Engineer: The site on this bacterial acyl-CoA-binding protein, ACBP, mixes exposed phenylalanines, a methionine, small helical residues and charged side chains. How does a nanobody cover the greasy parts while satisfying the polar ones?

The target is: MVTDQEFQQAVSQSQQLSKRPSNEELLKLYALYKQATEGDVKGERPGGFDFKAMAKYGAWEEQKGKSAEQAKQEYVALVSGLQQRLG

The starting nanobody is: QVQLVESGGGLVQPGGSLRLSCAASGFIDRINAVGWYRQAPGKQRELVARFTSGRGITYADSVKGRFTISGDNAKNTVYLQMNSLKPEDTAVYYCNALLRASEGSRRYYDYWGQGTQVTVSS

Analyst: It has to fit both a loop, spanning target R45 to D50, and a helical surface that includes target F51, M54, A55, G58, A59 and E62. Every structure and outcome here is computed, and none is measured at the bench. Numbering runs sequentially along each chain, with no antibody scheme.

Engineer: Each mutant is built on the incumbent, the best design so far, and compared with it. What does G54->A do in the nanobody's CDR2?

Analyst: It is predicted to impair binding. Binder G54 lies lightly against target L27 and the helix from M54 to E62. Alanine presses on target G58 and E62, but closer contact brings no benefit, which suggests there is little room for even a methyl group.

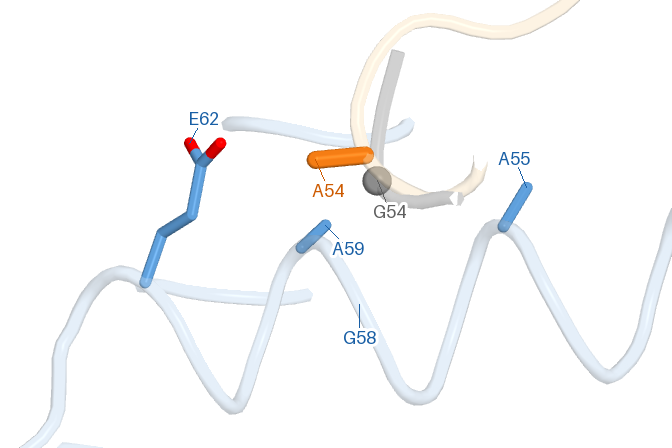
G54->A near target A55, G58, A59 and E62, with the old side chain gray, the new one orange and target residues blue. Throughout, dashed lines are the polar contacts of just the one model drawn; the discussion ignores those that don't recur across predictions.

Engineer: What about F51->L + E103->W, in CDR2 and CDR3?

Analyst: That mutant scores far below the incumbent. Binder F51 rests against target F51, M54 and A55, while binder E103 forms a salt bridge with target R45 and sits near the like-charged E61. The substitutions remove an aromatic ring and a charge together. No reliable complex emerges, so neither can be singled out.

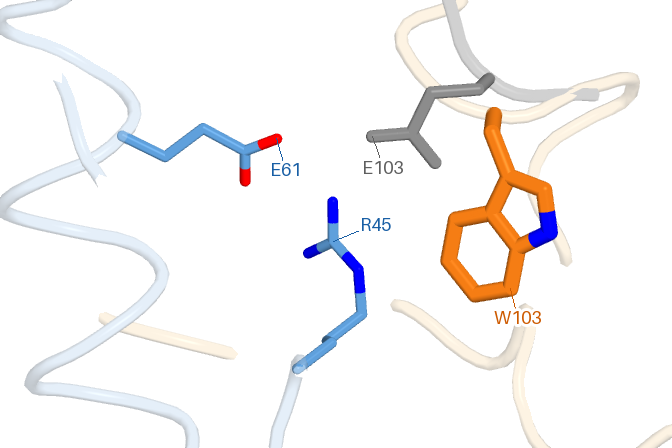
E103->W near target R45 and E61, with the mutant laid onto the earlier design's pose.

Engineer: And F51->P alone?

Analyst: Predicted affinity is much lower. The ring that meets target F51, M54 and A55 is gone, and the model cannot settle on a bound position. Proline also lacks a backbone NH and restricts the chain, so it may distort the strand leading into CDR2.

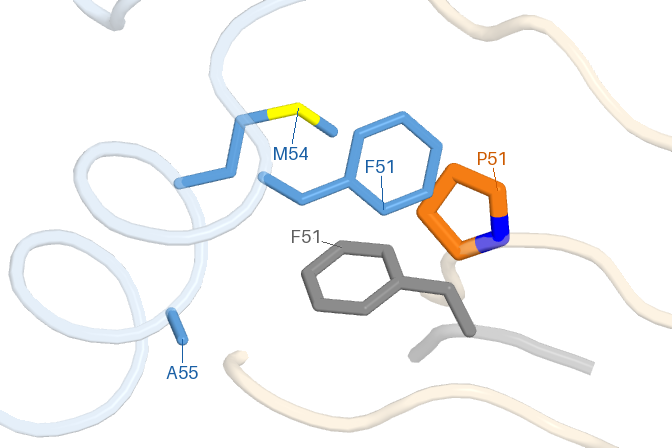
F51->P beside target F51, M54 and A55.

Engineer: How does V34->A + F51->W fare?

Analyst: It is expected to be a far weaker binder. V34, in CDR1, touches target F49 and F51, and binder F51 meets the latter ring too. Shrinking one side chain while enlarging the other might upset the fit around these phenylalanines, but the docking is too uncertain to show how.

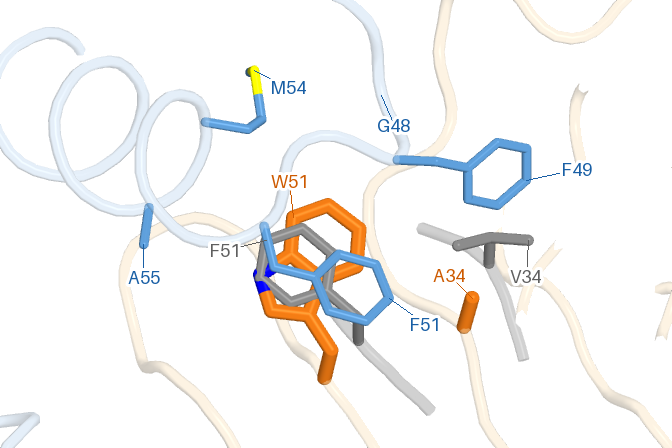
V34->A + F51->W around target F49, F51, M54 and A55.

Engineer: Take G54->V + I57->L, both in CDR2.

Analyst: The pair is far less likely to bind, by the model, and has no dependable pose. Valine puts a branched side chain where glycine skims the target helix, while leucine reshapes a residue that only grazes target F51. Crowding at binder position 54 would fit the alanine result, though the leucine could contribute.

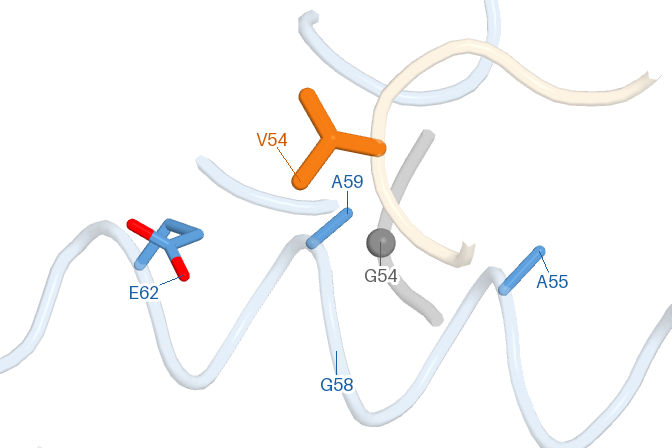
G54->V facing target A55, G58, A59 and E62.

Engineer: What happens with G54->R + E103->Q?

Analyst: Predicted binding falls sharply. Arginine could in principle pair with target E62, but it needs far more space than glycine. Glutamine removes the charge that pairs binder position 103 with target R45. With no trustworthy placement of the nanobody, their effects cannot be separated.

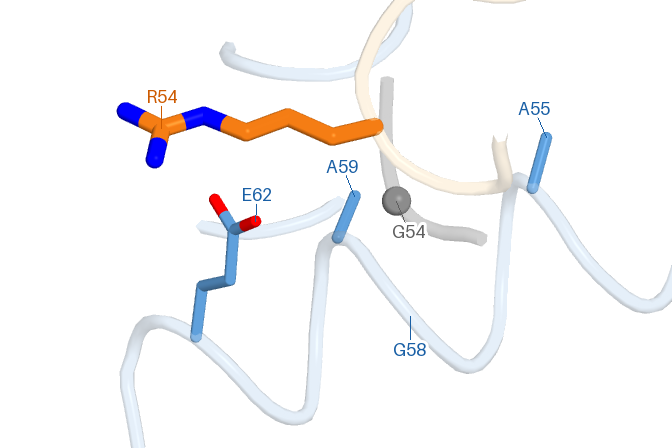
G54->R next to target A55, G58, A59 and E62.

Engineer: Does R55->K in CDR2 change anything?

Analyst: It scores about level with the incumbent, which stays. Binder R55 forms a salt bridge with target E62, whereas lysine only brushes E62 and L27. That particular bridge therefore seems dispensable, at least while the positive charge remains.

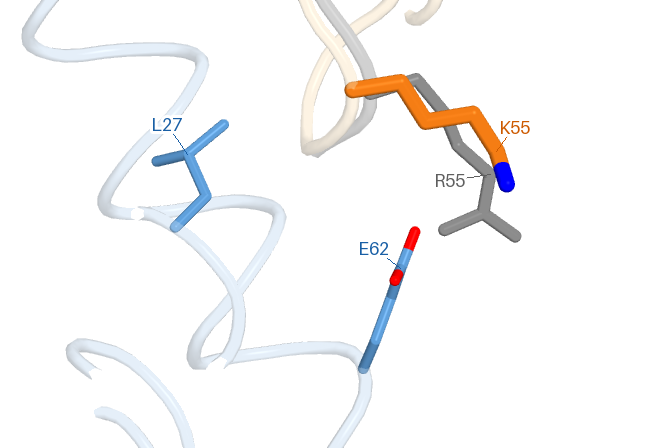
R55->K with target L27 and E62.

Engineer: And S53->V, in the same loop?

Analyst: This is predicted to improve binding, and it becomes the incumbent. Serine's hydrogen bond to the backbone of target M54 gives way to nonpolar contact between valine and that methionine. Elsewhere, binder framework residue N73 gains contact with target G47 and F49, while binder E103 loses its salt bridge to R45. Covering the greasy methionine seems to be worth more than the polar links given up.

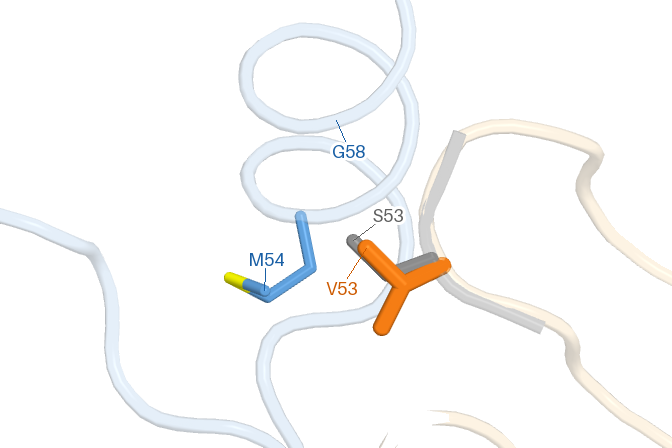
S53->V beside target M54 and G58.

Engineer: With V53 in place, what does R106->T do in CDR3?

Analyst: Predicted affinity is essentially unchanged, and the substitution is not kept. Neither arginine nor threonine makes lasting contact with the target, so this position probably has little say in the interface.

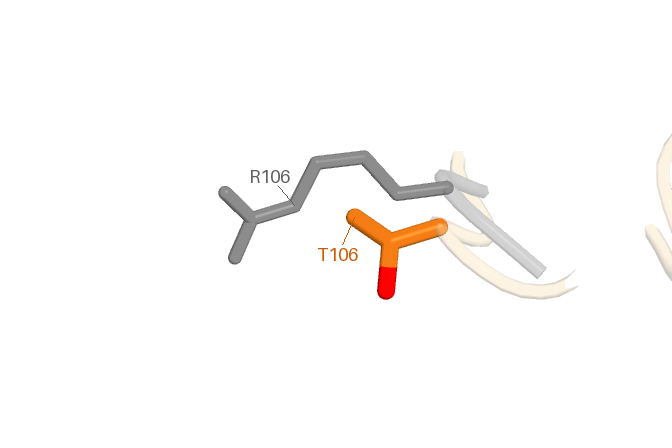
R106->T, with no target residue close enough to draw.

Engineer: How about G54->A + R55->N?

Analyst: It scores far below the incumbent. Alanine adds a methyl group against the target helix, and asparagine removes the charge facing target E62. Alanine alone was unfavorable earlier, but here the model no longer finds a convincing complex. The lost charge may add to the damage, although the background now differs too.

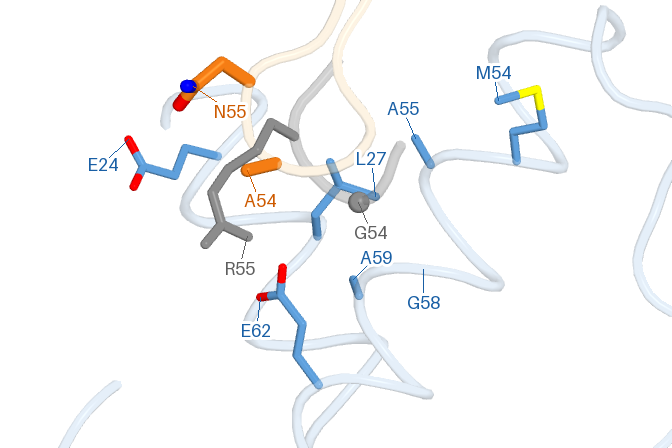
G54->A + R55->N near target L27, M54, G58 and E62.

Engineer: What comes of I31->L + G54->I, in CDR1 and CDR2?

Analyst: The mutant is expected to be a much weaker binder. In the incumbent, binder I31 only just reaches target F49, and G54 lies close along the helix. Leucine keeps the size of the first residue, while isoleucine greatly enlarges the second. That makes position 54 the likelier cause, though without a credible pose this is only an inference.

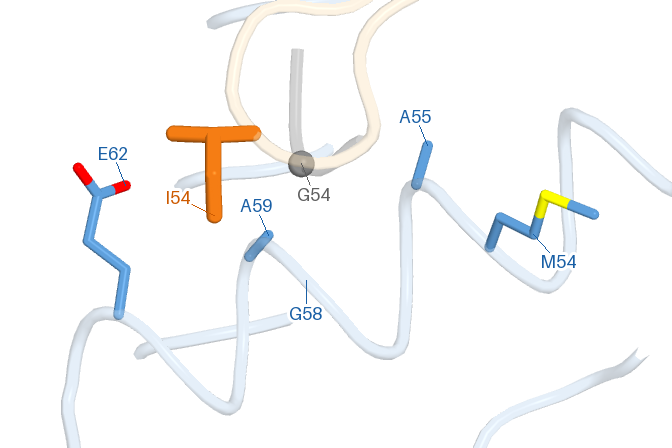
G54->I against target M54, A55, G58, A59 and E62.

Engineer: And F51->S + V53->I, both in CDR2?

Analyst: Predicted affinity is much higher, and this mutant takes over as the incumbent. Serine still touches target F51 but gives up the ring's contacts with M54 and A55. The longer isoleucine keeps valine's contact with target M54 and extends to G58.

CDR1 also engages the target loop more fully. The backbone of binder I31 hydrogen-bonds to target R45, I31 settles against G48, and binder N32 hydrogen-bonds to R45 as well. Binder N73 loses a hydrogen bond to the backbone of target G48. Perhaps the smaller residue at 51 lets the nanobody reseat while isoleucine covers the helix. Neither substitution appears alone, and the earlier proline and leucine mutants warn against assuming that any smaller residue would do.

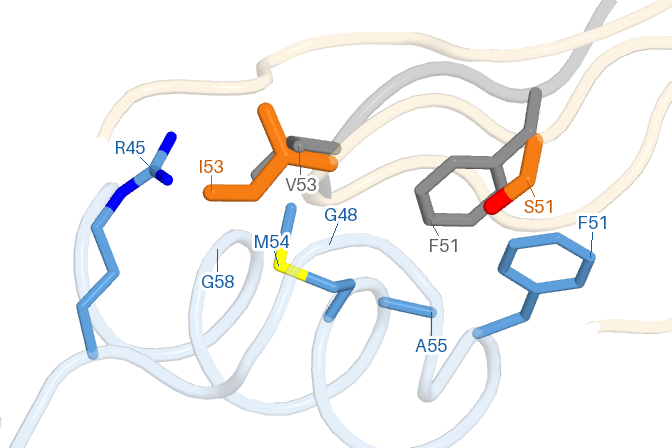
F51->S + V53->I among target R45, G48, F51, M54 and G58.

Engineer: Building on S51 and I53, what does D29->E do in CDR1?

Analyst: The model sees no real difference in binding, so D29 stays. Both residues hydrogen-bond to target R45 through their own backbone, an interaction that lengthening the side chain need not disturb.

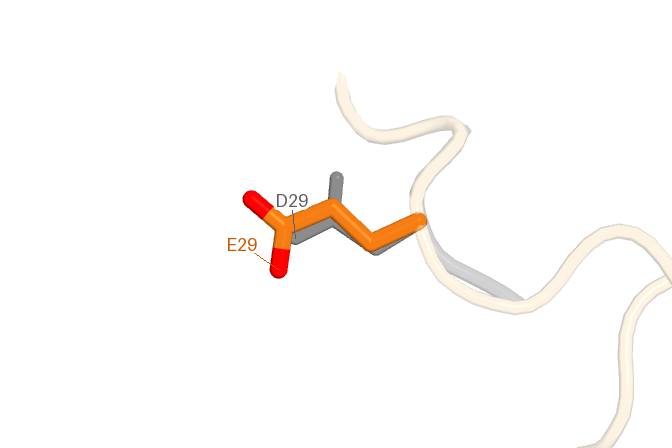
D29->E, with no target residue near enough to be shown.

Engineer: What about G54->F + R55->F?

Analyst: Together they are predicted to impair binding severely. Binder G54 now makes a backbone-to-backbone hydrogen bond with target M54, and R55 pairs with target E62. One ring probably obstructs that close approach, and the other cannot form a salt bridge. The resulting pose is too uncertain to confirm either explanation.

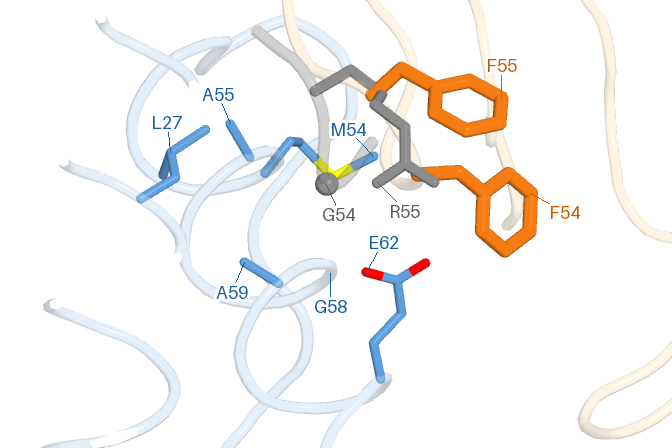
G54->F + R55->F near target L27, M54, G58 and E62.

Engineer: How does I31->Y + S51->Y compare?

Analyst: It is much less likely to bind, by the model, which offers no reliable arrangement for it. Binder I31 lies against target G48 and F49 with its backbone bonded to R45, and binder S51 touches target F51. Tyrosines could overfill either space, and the result does not say which matters more.

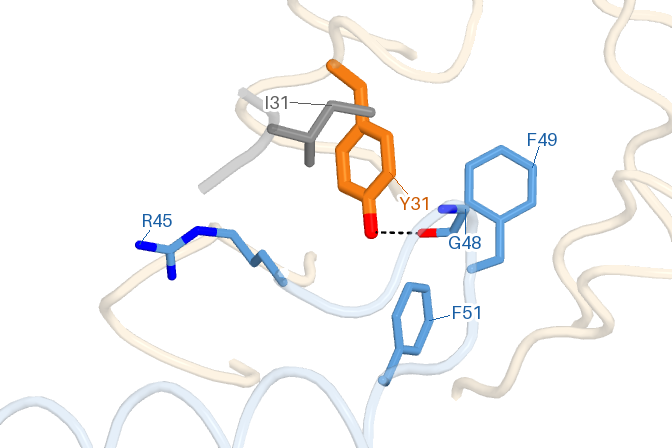
I31->Y beside target R45, G48, F49 and F51.

Engineer: And D29->S?

Analyst: It scores on a par with the incumbent and is not adopted. Serine keeps the backbone hydrogen bond to target R45 despite losing the negative charge. Together with the glutamate result, this suggests that the main chain does the work at binder position 29.

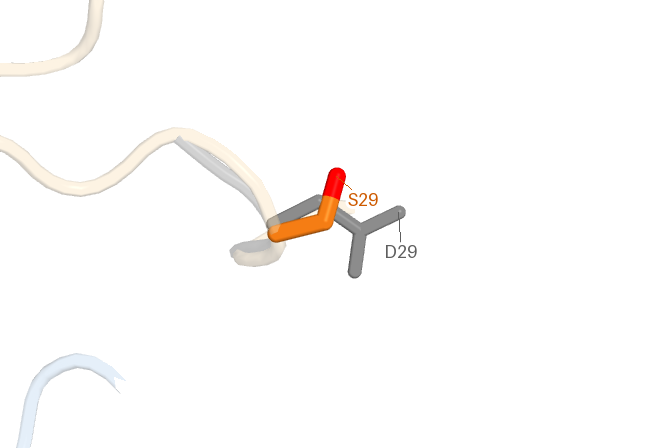
D29->S, with no target residue within drawing range.

Engineer: What does G54->R do by itself?

Analyst: Predicted affinity is far lower. Arginine contacts target G58, but glycine's backbone hydrogen bond to target M54 disappears, and no salt bridge to E62 takes its place. This substitution is enough on its own to cause a large loss, plausibly because a side chain here holds CDR2 away from the helix.

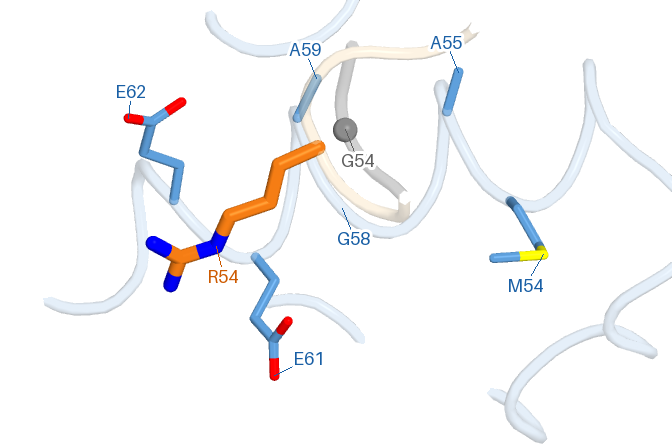
G54->R alongside target M54, G58, E61 and E62.

Engineer: Which design comes out best overall?

Analyst: The one carrying F51->S + S53->I relative to the start, reached by way of V53. It scores far above the starting nanobody, and its modelled interface is confident.

Its sequence is: QVQLVESGGGLVQPGGSLRLSCAASGFIDRINAVGWYRQAPGKQRELVARSTIGRGITYADSVKGRFTISGDNAKNTVYLQMNSLKPEDTAVYYCNALLRASEGSRRYYDYWGQGTQVTVSS

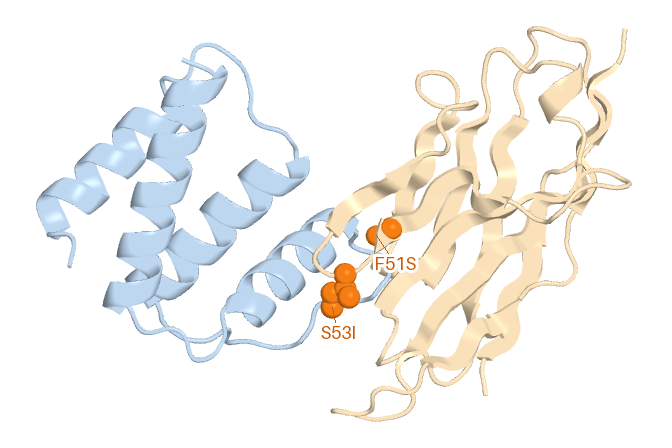
The whole final complex, with the target pale blue, the binder pale orange and the side chains that differ from the start as orange spheres.

Engineer: So what does this target want from a binder?

Analyst: The predictions favor a largely nonpolar cradle for target F49 and F51. Binder A24, I31, V34, N73, N76 and V78 surround F49, while V34, S51, I57, I69 and V78 meet F51. Much of this is framework, whose role is inferred from contacts alone.

Along the helix, they favor a branched hydrophobic residue at binder position 53 to cover target M54, with the best result from isoleucine paired with serine at 51. Position 54 should stay glycine, letting the backbone approach closely enough to hydrogen-bond. Arginine or lysine at 55 suits target E62, though the need for that charge is never isolated. Target R45 is held by binder N32 and the backbones of residues 29 and 31, while the side chains at 29 and 106 tolerate the changes tried.

The main thing to avoid is any side chain at binder position 54, since every mutant carrying one is predicted to bind more weakly. Proline at 51 is also disfavored, as are the combinations that put tryptophan or tyrosine there, next to the target's own rings.